# Substitutions in a minibinder against the kinase BtrW

The target is the serine/threonine-protein kinase BtrW from Planctomycetota.

Target sequence, possibly a single domain: MMWSEQAPISLRIFSLPAQLPVVRAAVEKTCELLGFDDQTTGQVVLSVDEALTNIIKHAYKSACDRPIEIELSVLETEALPALRISLRDYGCWVDPSLIRSRDLHDIRPGGLGVHIMKNCMDSVDYRQADGGGTLLTMTKNLPVQAREA

Starting binder sequence: MSIEDLAEYIREKVKQNISNARIIFDSIIKEMDDPEEKKALQEKLDKWSGEDVEEVEELIDFLKELYRRRNQ

Here is the predicted structure of the unmutated complex.
Amino acid sequence: MMWSEQAPISLRIFSLPAQLPVVRAAVEKTCELLGFDDQTTGQVVLSVDEALTNIIKHAYKSACDRPIEIELSVLETEALPALRISLRDYGCWVDPSLIRSRDLHDIRPGGLGVHIMKNCMDSVDYRQADGGGTLLTMTKNLPVQAREA
Amino acid sequence: MSIEDLAEYIREKVKQNISNARIIFDSIIKEMDDPEEKKALQEKLDKWSGEDVEEVEELIDFLKELYRRRNQ
């Protein structure tokens, strides 16, 4: 795998829904280049889309002119290399525990989105950022690159 | 959040990519508390071809029926 020798990919978009397909395409292609199968690629792309939608709807209250900063990188660890996806906004902090739904009668799209991310990704971490806003970091372990005979 | 809002959410994600339906329903099933409802929805999802957008509406209708039963 050659990605670790390259600079991370950084994207800066506005909170404009019309720009999300470009981000989805970038994430999809990155997953393909890293060797993820179609199912895993779909899981990662949907998770990023949920995260972006949550920023637009909840952090920015559907304003369409706020910045979203996205970074795609490969984490090199002693055990498991992973795709890391970070999303930074500058809006209101939204505690993910406050939007969770526990039953069918109270299914909330924001809460379902967090469940989707946690079910699809290997890690999901929300932090309040200095200077306001939120830093979301998600990882997905890379597929096994080679098999020994 | 209403069941109708959830239905529209599912429709929007399926328009983006039909494979999103299975991912979403898998997450819904995982978060359901009632084992009988989980089993029923899982069986319905297992029968879905994975390729027919109109069959996703049948899954949505089934989900609405489960929601309706809980409100009785």

All structures and effects on binding here are computed predictions, not measurements.

## Step 1: L6Y+Q16H

The predicted binding outlook for L6Y+Q16H is strongly negative. In the binder's first helix, L6 rests against target I107, and the larger tyrosine reaches target L112 as well. H16 settles against target R24, which the glutamine only grazed, while binder S27 loses contact with target I116. These modest changes do not explain so large a drop. The starting design remains the incumbent, the best design so far.

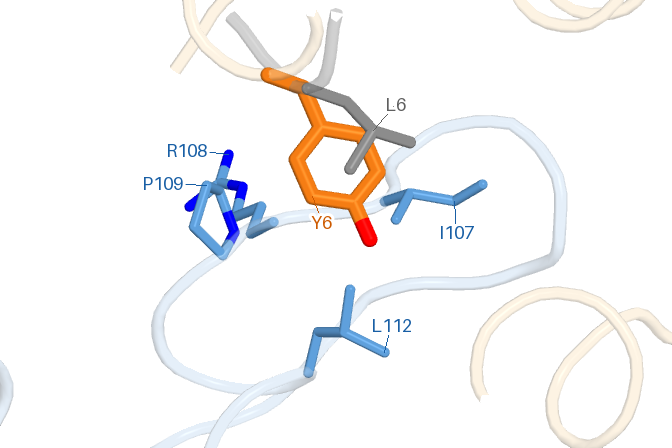
L6Y, with the old side chain in gray, the new one in orange, and target I107, R108, P109 and L112 in blue. Each close-up shows one of several predicted models, with close polar atoms joined by dashes; only those that persist from model to model count as bonds in the text.

## Step 2: I24T+E31K

Against the incumbent, I24T+E31K loses on predicted affinity. Both positions lie in the binder's second helix. E31 hydrogen-bonds to target H115; lysine gives up that bond, though it touches both H115 and target D103. T24, like the isoleucine before it, makes only glancing contact, and binder I28 parts from target L112. Either substitution could be responsible, and neither is kept.

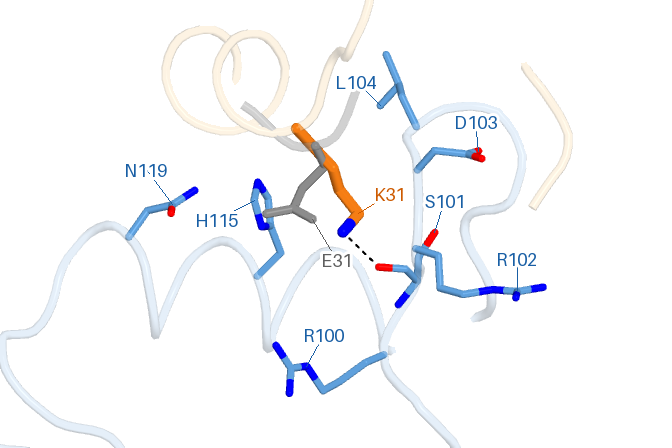
E31K beside target residues R100 to L104, H115 and N119.

## Step 3: L6I+I24T

Given L6I+I24T, the variant is expected to fall short of the incumbent in binding. Isoleucine at binder position 6 preserves the contact with target I107, and threonine at 24 loses only a faint touch on target L112. The contacts explain little. I24T has now appeared in two losing pairs, which hints that a polar hydroxyl is poorly suited near the hydrophobic target residues L46 and I116. The incumbent stands.

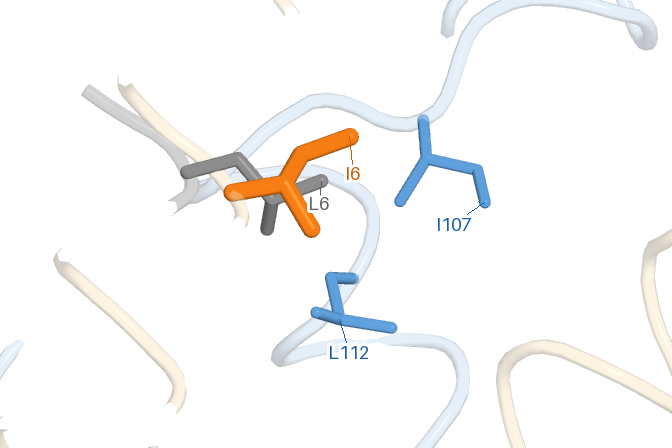
L6I with target I107 and L112.

## Step 4: I28T+K30A

According to the structural model, I28T+K30A greatly decreases binding. In the binder's second helix, I28 lies against target L112, which the smaller, more polar threonine scarcely reaches. Trimming K30 to alanine exchanges contact with target N119 for contact with target H115. Shorter side chains may cover this target helix less well, though their separate costs are unknown. Both are discarded.

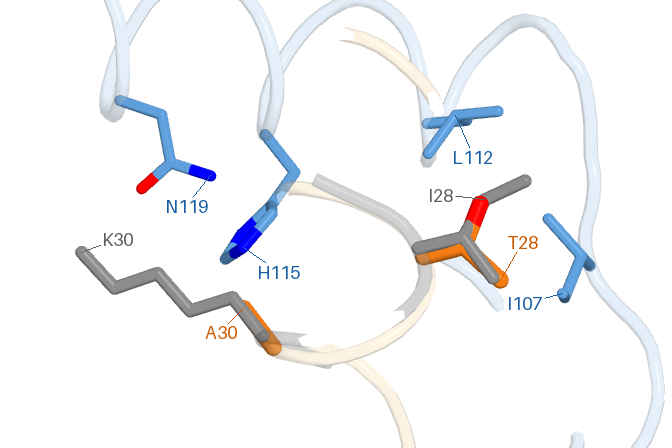
I28T+K30A with target I107, L112, H115 and N119.

## Step 5: E31L+N71S

For E31L+N71S, the predicted outcome is a gain of affinity. Leucine at binder position 31 cannot form glutamate's hydrogen bond to target H115, but it stays against that ring and also meets target S101 and D103. Removing a negative charge near D103 while adding nonpolar packing plausibly helps. In the binder's fourth helix, S71 just brushes target H105, where asparagine had no stable contact.

The gain comes although binder M1, K13 and I28 lose their packing against target P109, L46 and L112, respectively. E31L is the likelier contributor, but it is not tested alone. Both substitutions enter the incumbent.

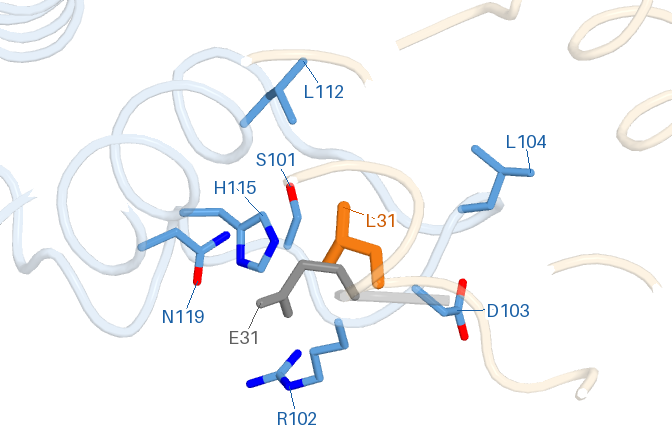
E31L among target residues S101 to L104, L112, H115 and N119.

## Step 6: N20K+L63K

Modelled in complex with the target, N20K+L63K appears to be a much weaker binder. K20, in the second helix, retains asparagine's contact with target L46 but brings a positive charge close to target R24. In the fourth helix, K63 largely gives up leucine's packing against target L104. Repulsion and lost hydrophobic contact could both matter, even though binder I28 and L31 now reach L104. The pair is dropped.

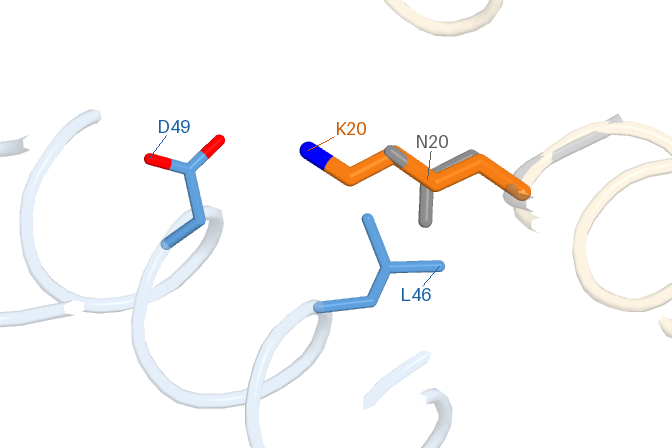
N20K with target L46 and D49.

## Step 7: S27T+R70K

The predicted binding outlook for S27T+R70K is roughly neutral. In the binder's second helix, threonine keeps serine's hydrogen bond to target N119. With its extra methyl group it packs against target H115 and I116, although a backbone hydrogen bond to H115 disappears. Binder I28 gains contact with target L104, while K70 in the fourth helix loses most of arginine's contact with target H105. The effects may cancel, or both may be small. The incumbent is retained.

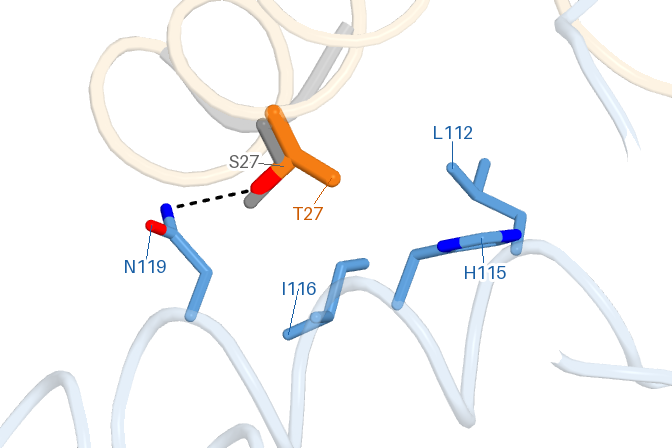
S27T with target L112, H115, I116 and N119.

## Step 8: K13R+L31D

Against the incumbent, K13R+L31D loses heavily on predicted affinity. K13, in the binder's first helix, forms salt bridges with target D49 and E50; arginine keeps only the bridge to E50, so conserving charge does not conserve geometry. Binder D31 hydrogen-bonds to target H115 and N119 but abandons leucine's contacts with target S101 and D103. Those new bonds may not repay the cost of drawing a carboxylate out of water. Neither substitution is kept.

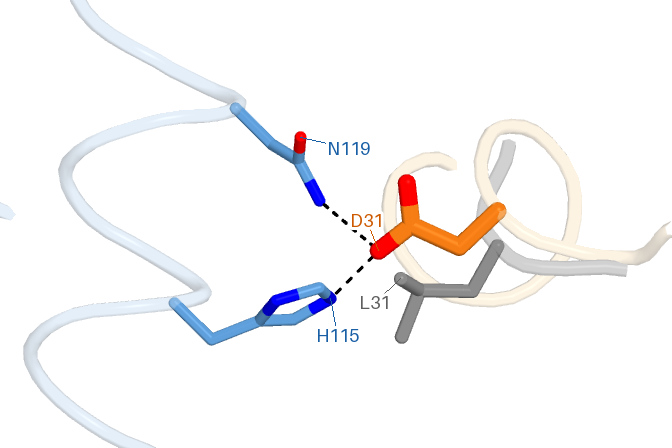
L31D with target H115 and N119, the old binder superimposed on the new pose.

## Step 9: L31E+Y67F

Given L31E+Y67F, the variant is expected to bind less well than the incumbent. Restoring glutamate at binder position 31 recovers the hydrogen bond to target H115 at the expense of contact with target S101 and D103. In the fourth helix, Y67 lies against target L104 and H105, whereas phenylalanine, lacking only the hydroxyl, makes no lasting contact. Either loss could account for the result, and the incumbent stays.

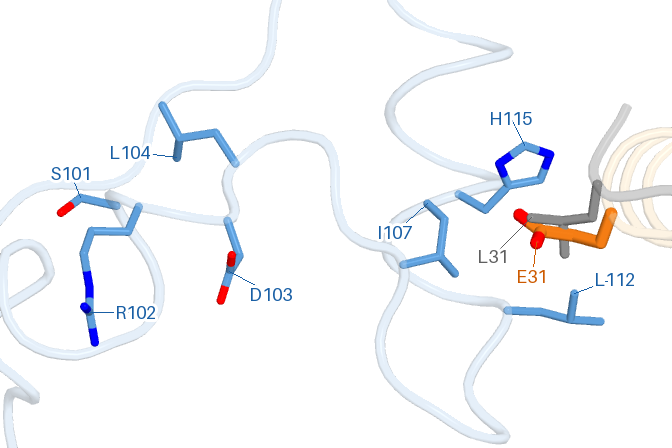
L31E beside target residues S101 to L104, I107, L112 and H115.

## Step 10: Y9G+L31N

According to the structural model, Y9G+L31N sharply decreases binding. Y9, in the binder's first helix, hydrogen-bonds to target E50 and packs against target L112 and I116. Glycine supplies none of this and tends to destabilize helices. Binder N31 hydrogen-bonds to target H115 but no longer reaches target S101 or D103. New contacts from binder K13 to target L46 and T53 apparently cannot compensate, and the pair is set aside.

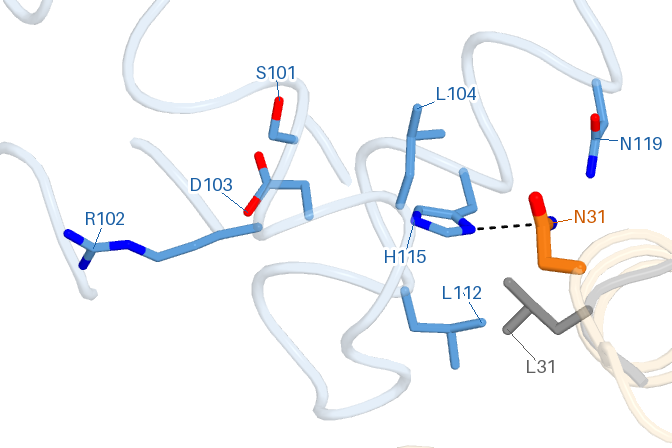
L31N with target residues S101 to L104, L112, H115 and N119.

## Step 11: L31F+S71D

For L31F+S71D, the prediction is a loss of affinity. Phenylalanine at binder position 31 keeps leucine's partners and adds target R102 and L104, while D71 loses serine's faint contact with target H105. The contacts alone do not explain the loss. The rigid ring may fit less comfortably than leucine, or the new charge at 71 may be unfavorable. The incumbent is unchanged.

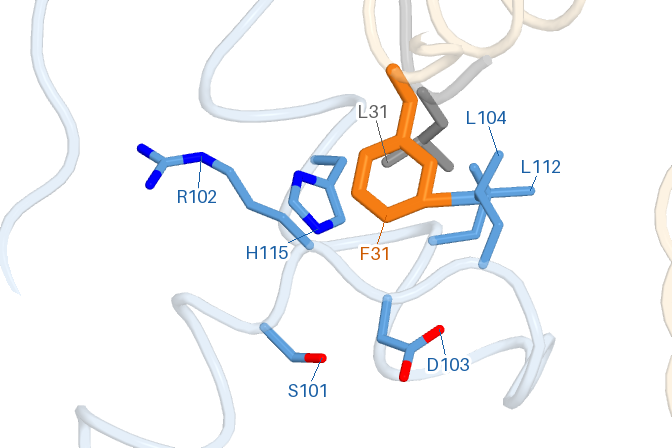
L31F among target residues S101 to L104, L112 and H115.

## Step 12: I24W+L31F

In the modelled complex, I24W+L31F looks like a far weaker binder. Tryptophan at binder position 24 presses against target L112 and I116, where isoleucine made only light contact with the target. F31 again spreads across the target's S101 to L104 stretch, now touching I107 too, and binder Y9 loses contact with target I116. Two bulkier side chains on one helix may crowd the interface. Neither is carried forward.

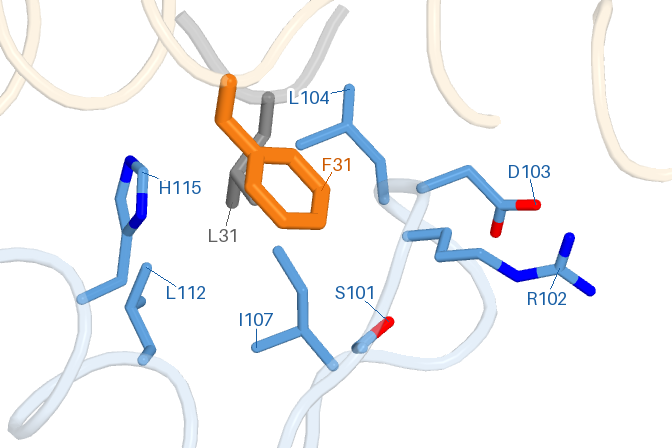
L31F with target residues S101 to L104, I107, L112 and H115.

## Step 13: Y9H+D33K

The predicted binding outlook for Y9H+D33K is positive. Histidine at binder position 9 keeps the hydrogen bond to target E50 while shedding tyrosine's packing. Set beside the glycine variant, this suggests that the polar bond matters more than a large ring. In the loop after the second helix, D33 had no stable target contact; K33 lies against target D103 and forms a backbone hydrogen bond with it. A positive residue should suit that acidic neighbor better.

Elsewhere, binder E12 gains a salt bridge to target K57. Binder K13 trades its bridge to target E50 for packing against target L46 and a bond to the backbone of target D49, and binder I23 leaves target G42. Credit cannot be divided, and both substitutions join the incumbent.

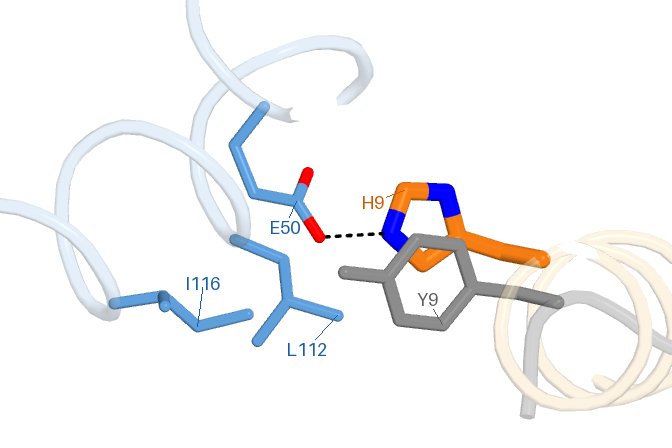
Y9H with target E50, L112 and I116.

## Step 14: L31Q+L63D

Against the incumbent, L31Q+L63D loses by a wide margin on predicted affinity. Binder L31 by now touches target S101, R102, D103, I107 and H115, and glutamine holds none of them. Binder D63 leaves target L104 for target P21 and a salt bridge with target R24. The binder shifts on the target, and its M1 and L6 lose hold of target I107. The two leucines may therefore help set the pose, and both stay.

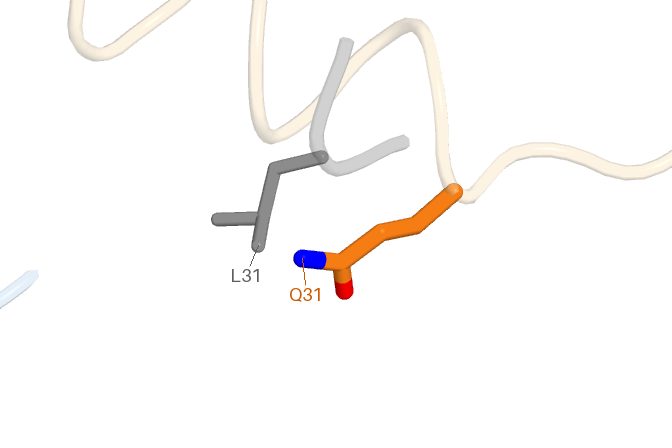
L31Q, with the old binder superimposed on the new pose and no target residue near enough to draw.

## Step 15: I24E+S27T

With I24E+S27T, binding is expected to fall below the incumbent's. Binder E24 still touches target I116 but places a negative charge near target E50. T27 behaves as in step 7. Around them, binder L6 moves from target I107 to L104, binder I28 and K30 gain contact with target L104 and N119, respectively, and binder L31 loses target S101 and R102. Since S27T was earlier part of a neutral pair, repulsion at position 24 is the more plausible cause. The pair is rejected.

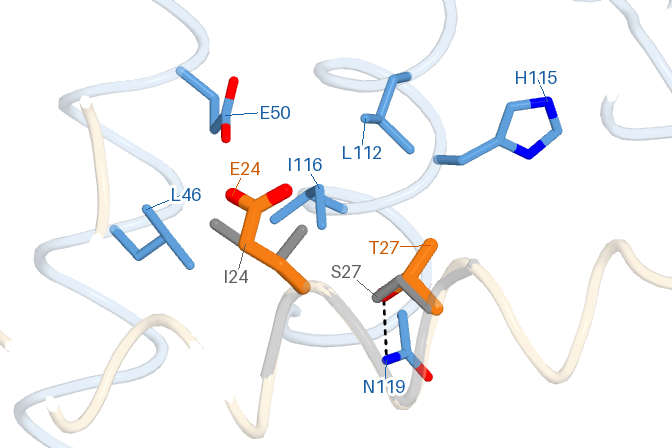
I24E+S27T with target L46, E50, L112, H115, I116 and N119.

## Step 16: Q16V+S27T

According to the structural model, Q16V+S27T increases binding. In the binder's first helix, valine stays against target R24 but forfeits glutamine's hydrogen bond to target D49. T27 again packs against target H115 and I116 while bonding to target N119, and binder K30 now bonds to N119 too.

Binder L6, I28 and L31 rearrange as in step 15, so those shifts alone cannot explain the gain. S27T has now accompanied a tie, a loss and a win, which shows how much its partner and background can matter. Both substitutions enter the incumbent.

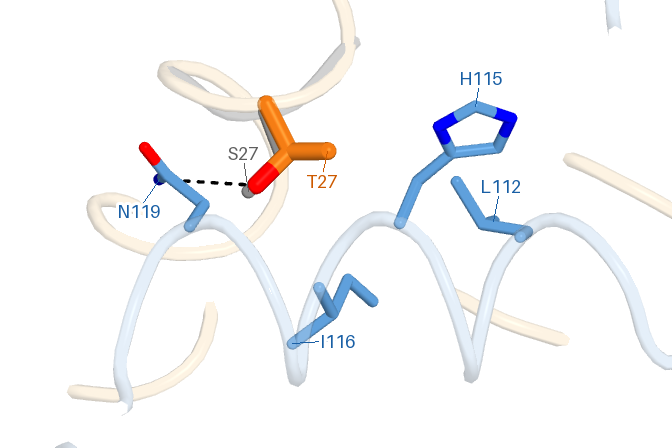
S27T beside target L112, H115, I116 and N119.

## Step 17: K13D+N20H

For K13D+N20H, the predicted outcome is a loss of affinity. Binder K13 forms a salt bridge with target D49 and hydrogen-bonds to its backbone and to target T53. Aspartate loses these bonds and sets a negative charge beside target D49 and E50. H20 keeps asparagine's contact with target L46, making the charge reversal the likelier cause. Added contacts from binder H9 to target E50 and from binder K33 to the backbone of target R102 do not rescue the pair. The incumbent stands.

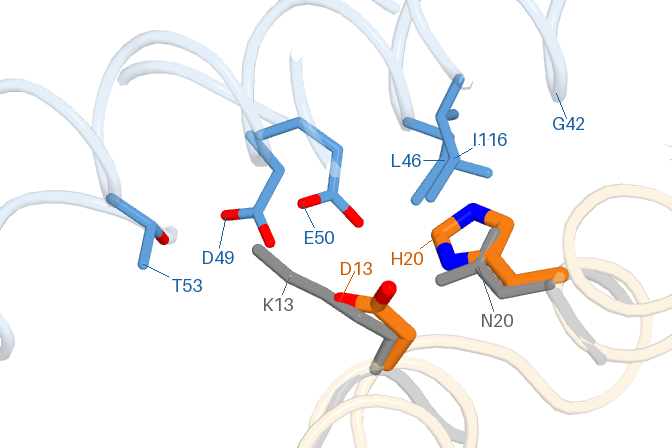
K13D+N20H with target G42, L46, D49, E50, T53 and I116.

## The final design and what the target wants

The best design is the incumbent from step 16, carrying Y9H+Q16V+S27T+E31L+D33K+N71S. It is predicted to bind far better than the start, and its interface is modelled with confidence.

Final binder sequence: MSIEDLAEHIREKVKVNISNARIIFDTIIKLMKDPEEKKALQEKLDKWSGEDVEEVEELIDFLKELYRRRSQ

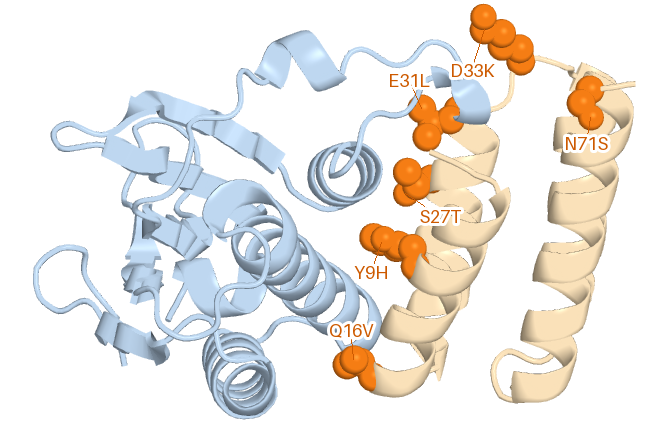
The final complex, with the target in pale blue, the binder in pale orange and the side chains that differ from the start as orange spheres.

Because substitutions always come in pairs here, preferences at single positions are inferences. On the binder's first helix, the predictions favor partners for the acidic target residues D49 and E50: lysine at 13 and a hydrogen-bonding side chain such as histidine at 9. Binder E12 pairs with target K57, and binder V16 lies against target R24.

On the second helix, they favor moderately sized nonpolar side chains: isoleucine at 24 against target I116, isoleucine at 28 against target L104, and leucine at 31 against target L104 and H115. Binder T27 and K30 supply hydrogen bonds to target N119. Further along, binder K33 and R70 complement target D103, and binder Y67 and R70 hold target H105.

The predictions disfavor like charges at the interface, whether acids at binder positions 13 and 24 or lysine at 20. Designs also fare worse with polar residues at 24, 28 or 31, aromatic rings at 24 or 31, glycine at 9, or a charge in place of binder L63, even when the variant makes new contacts.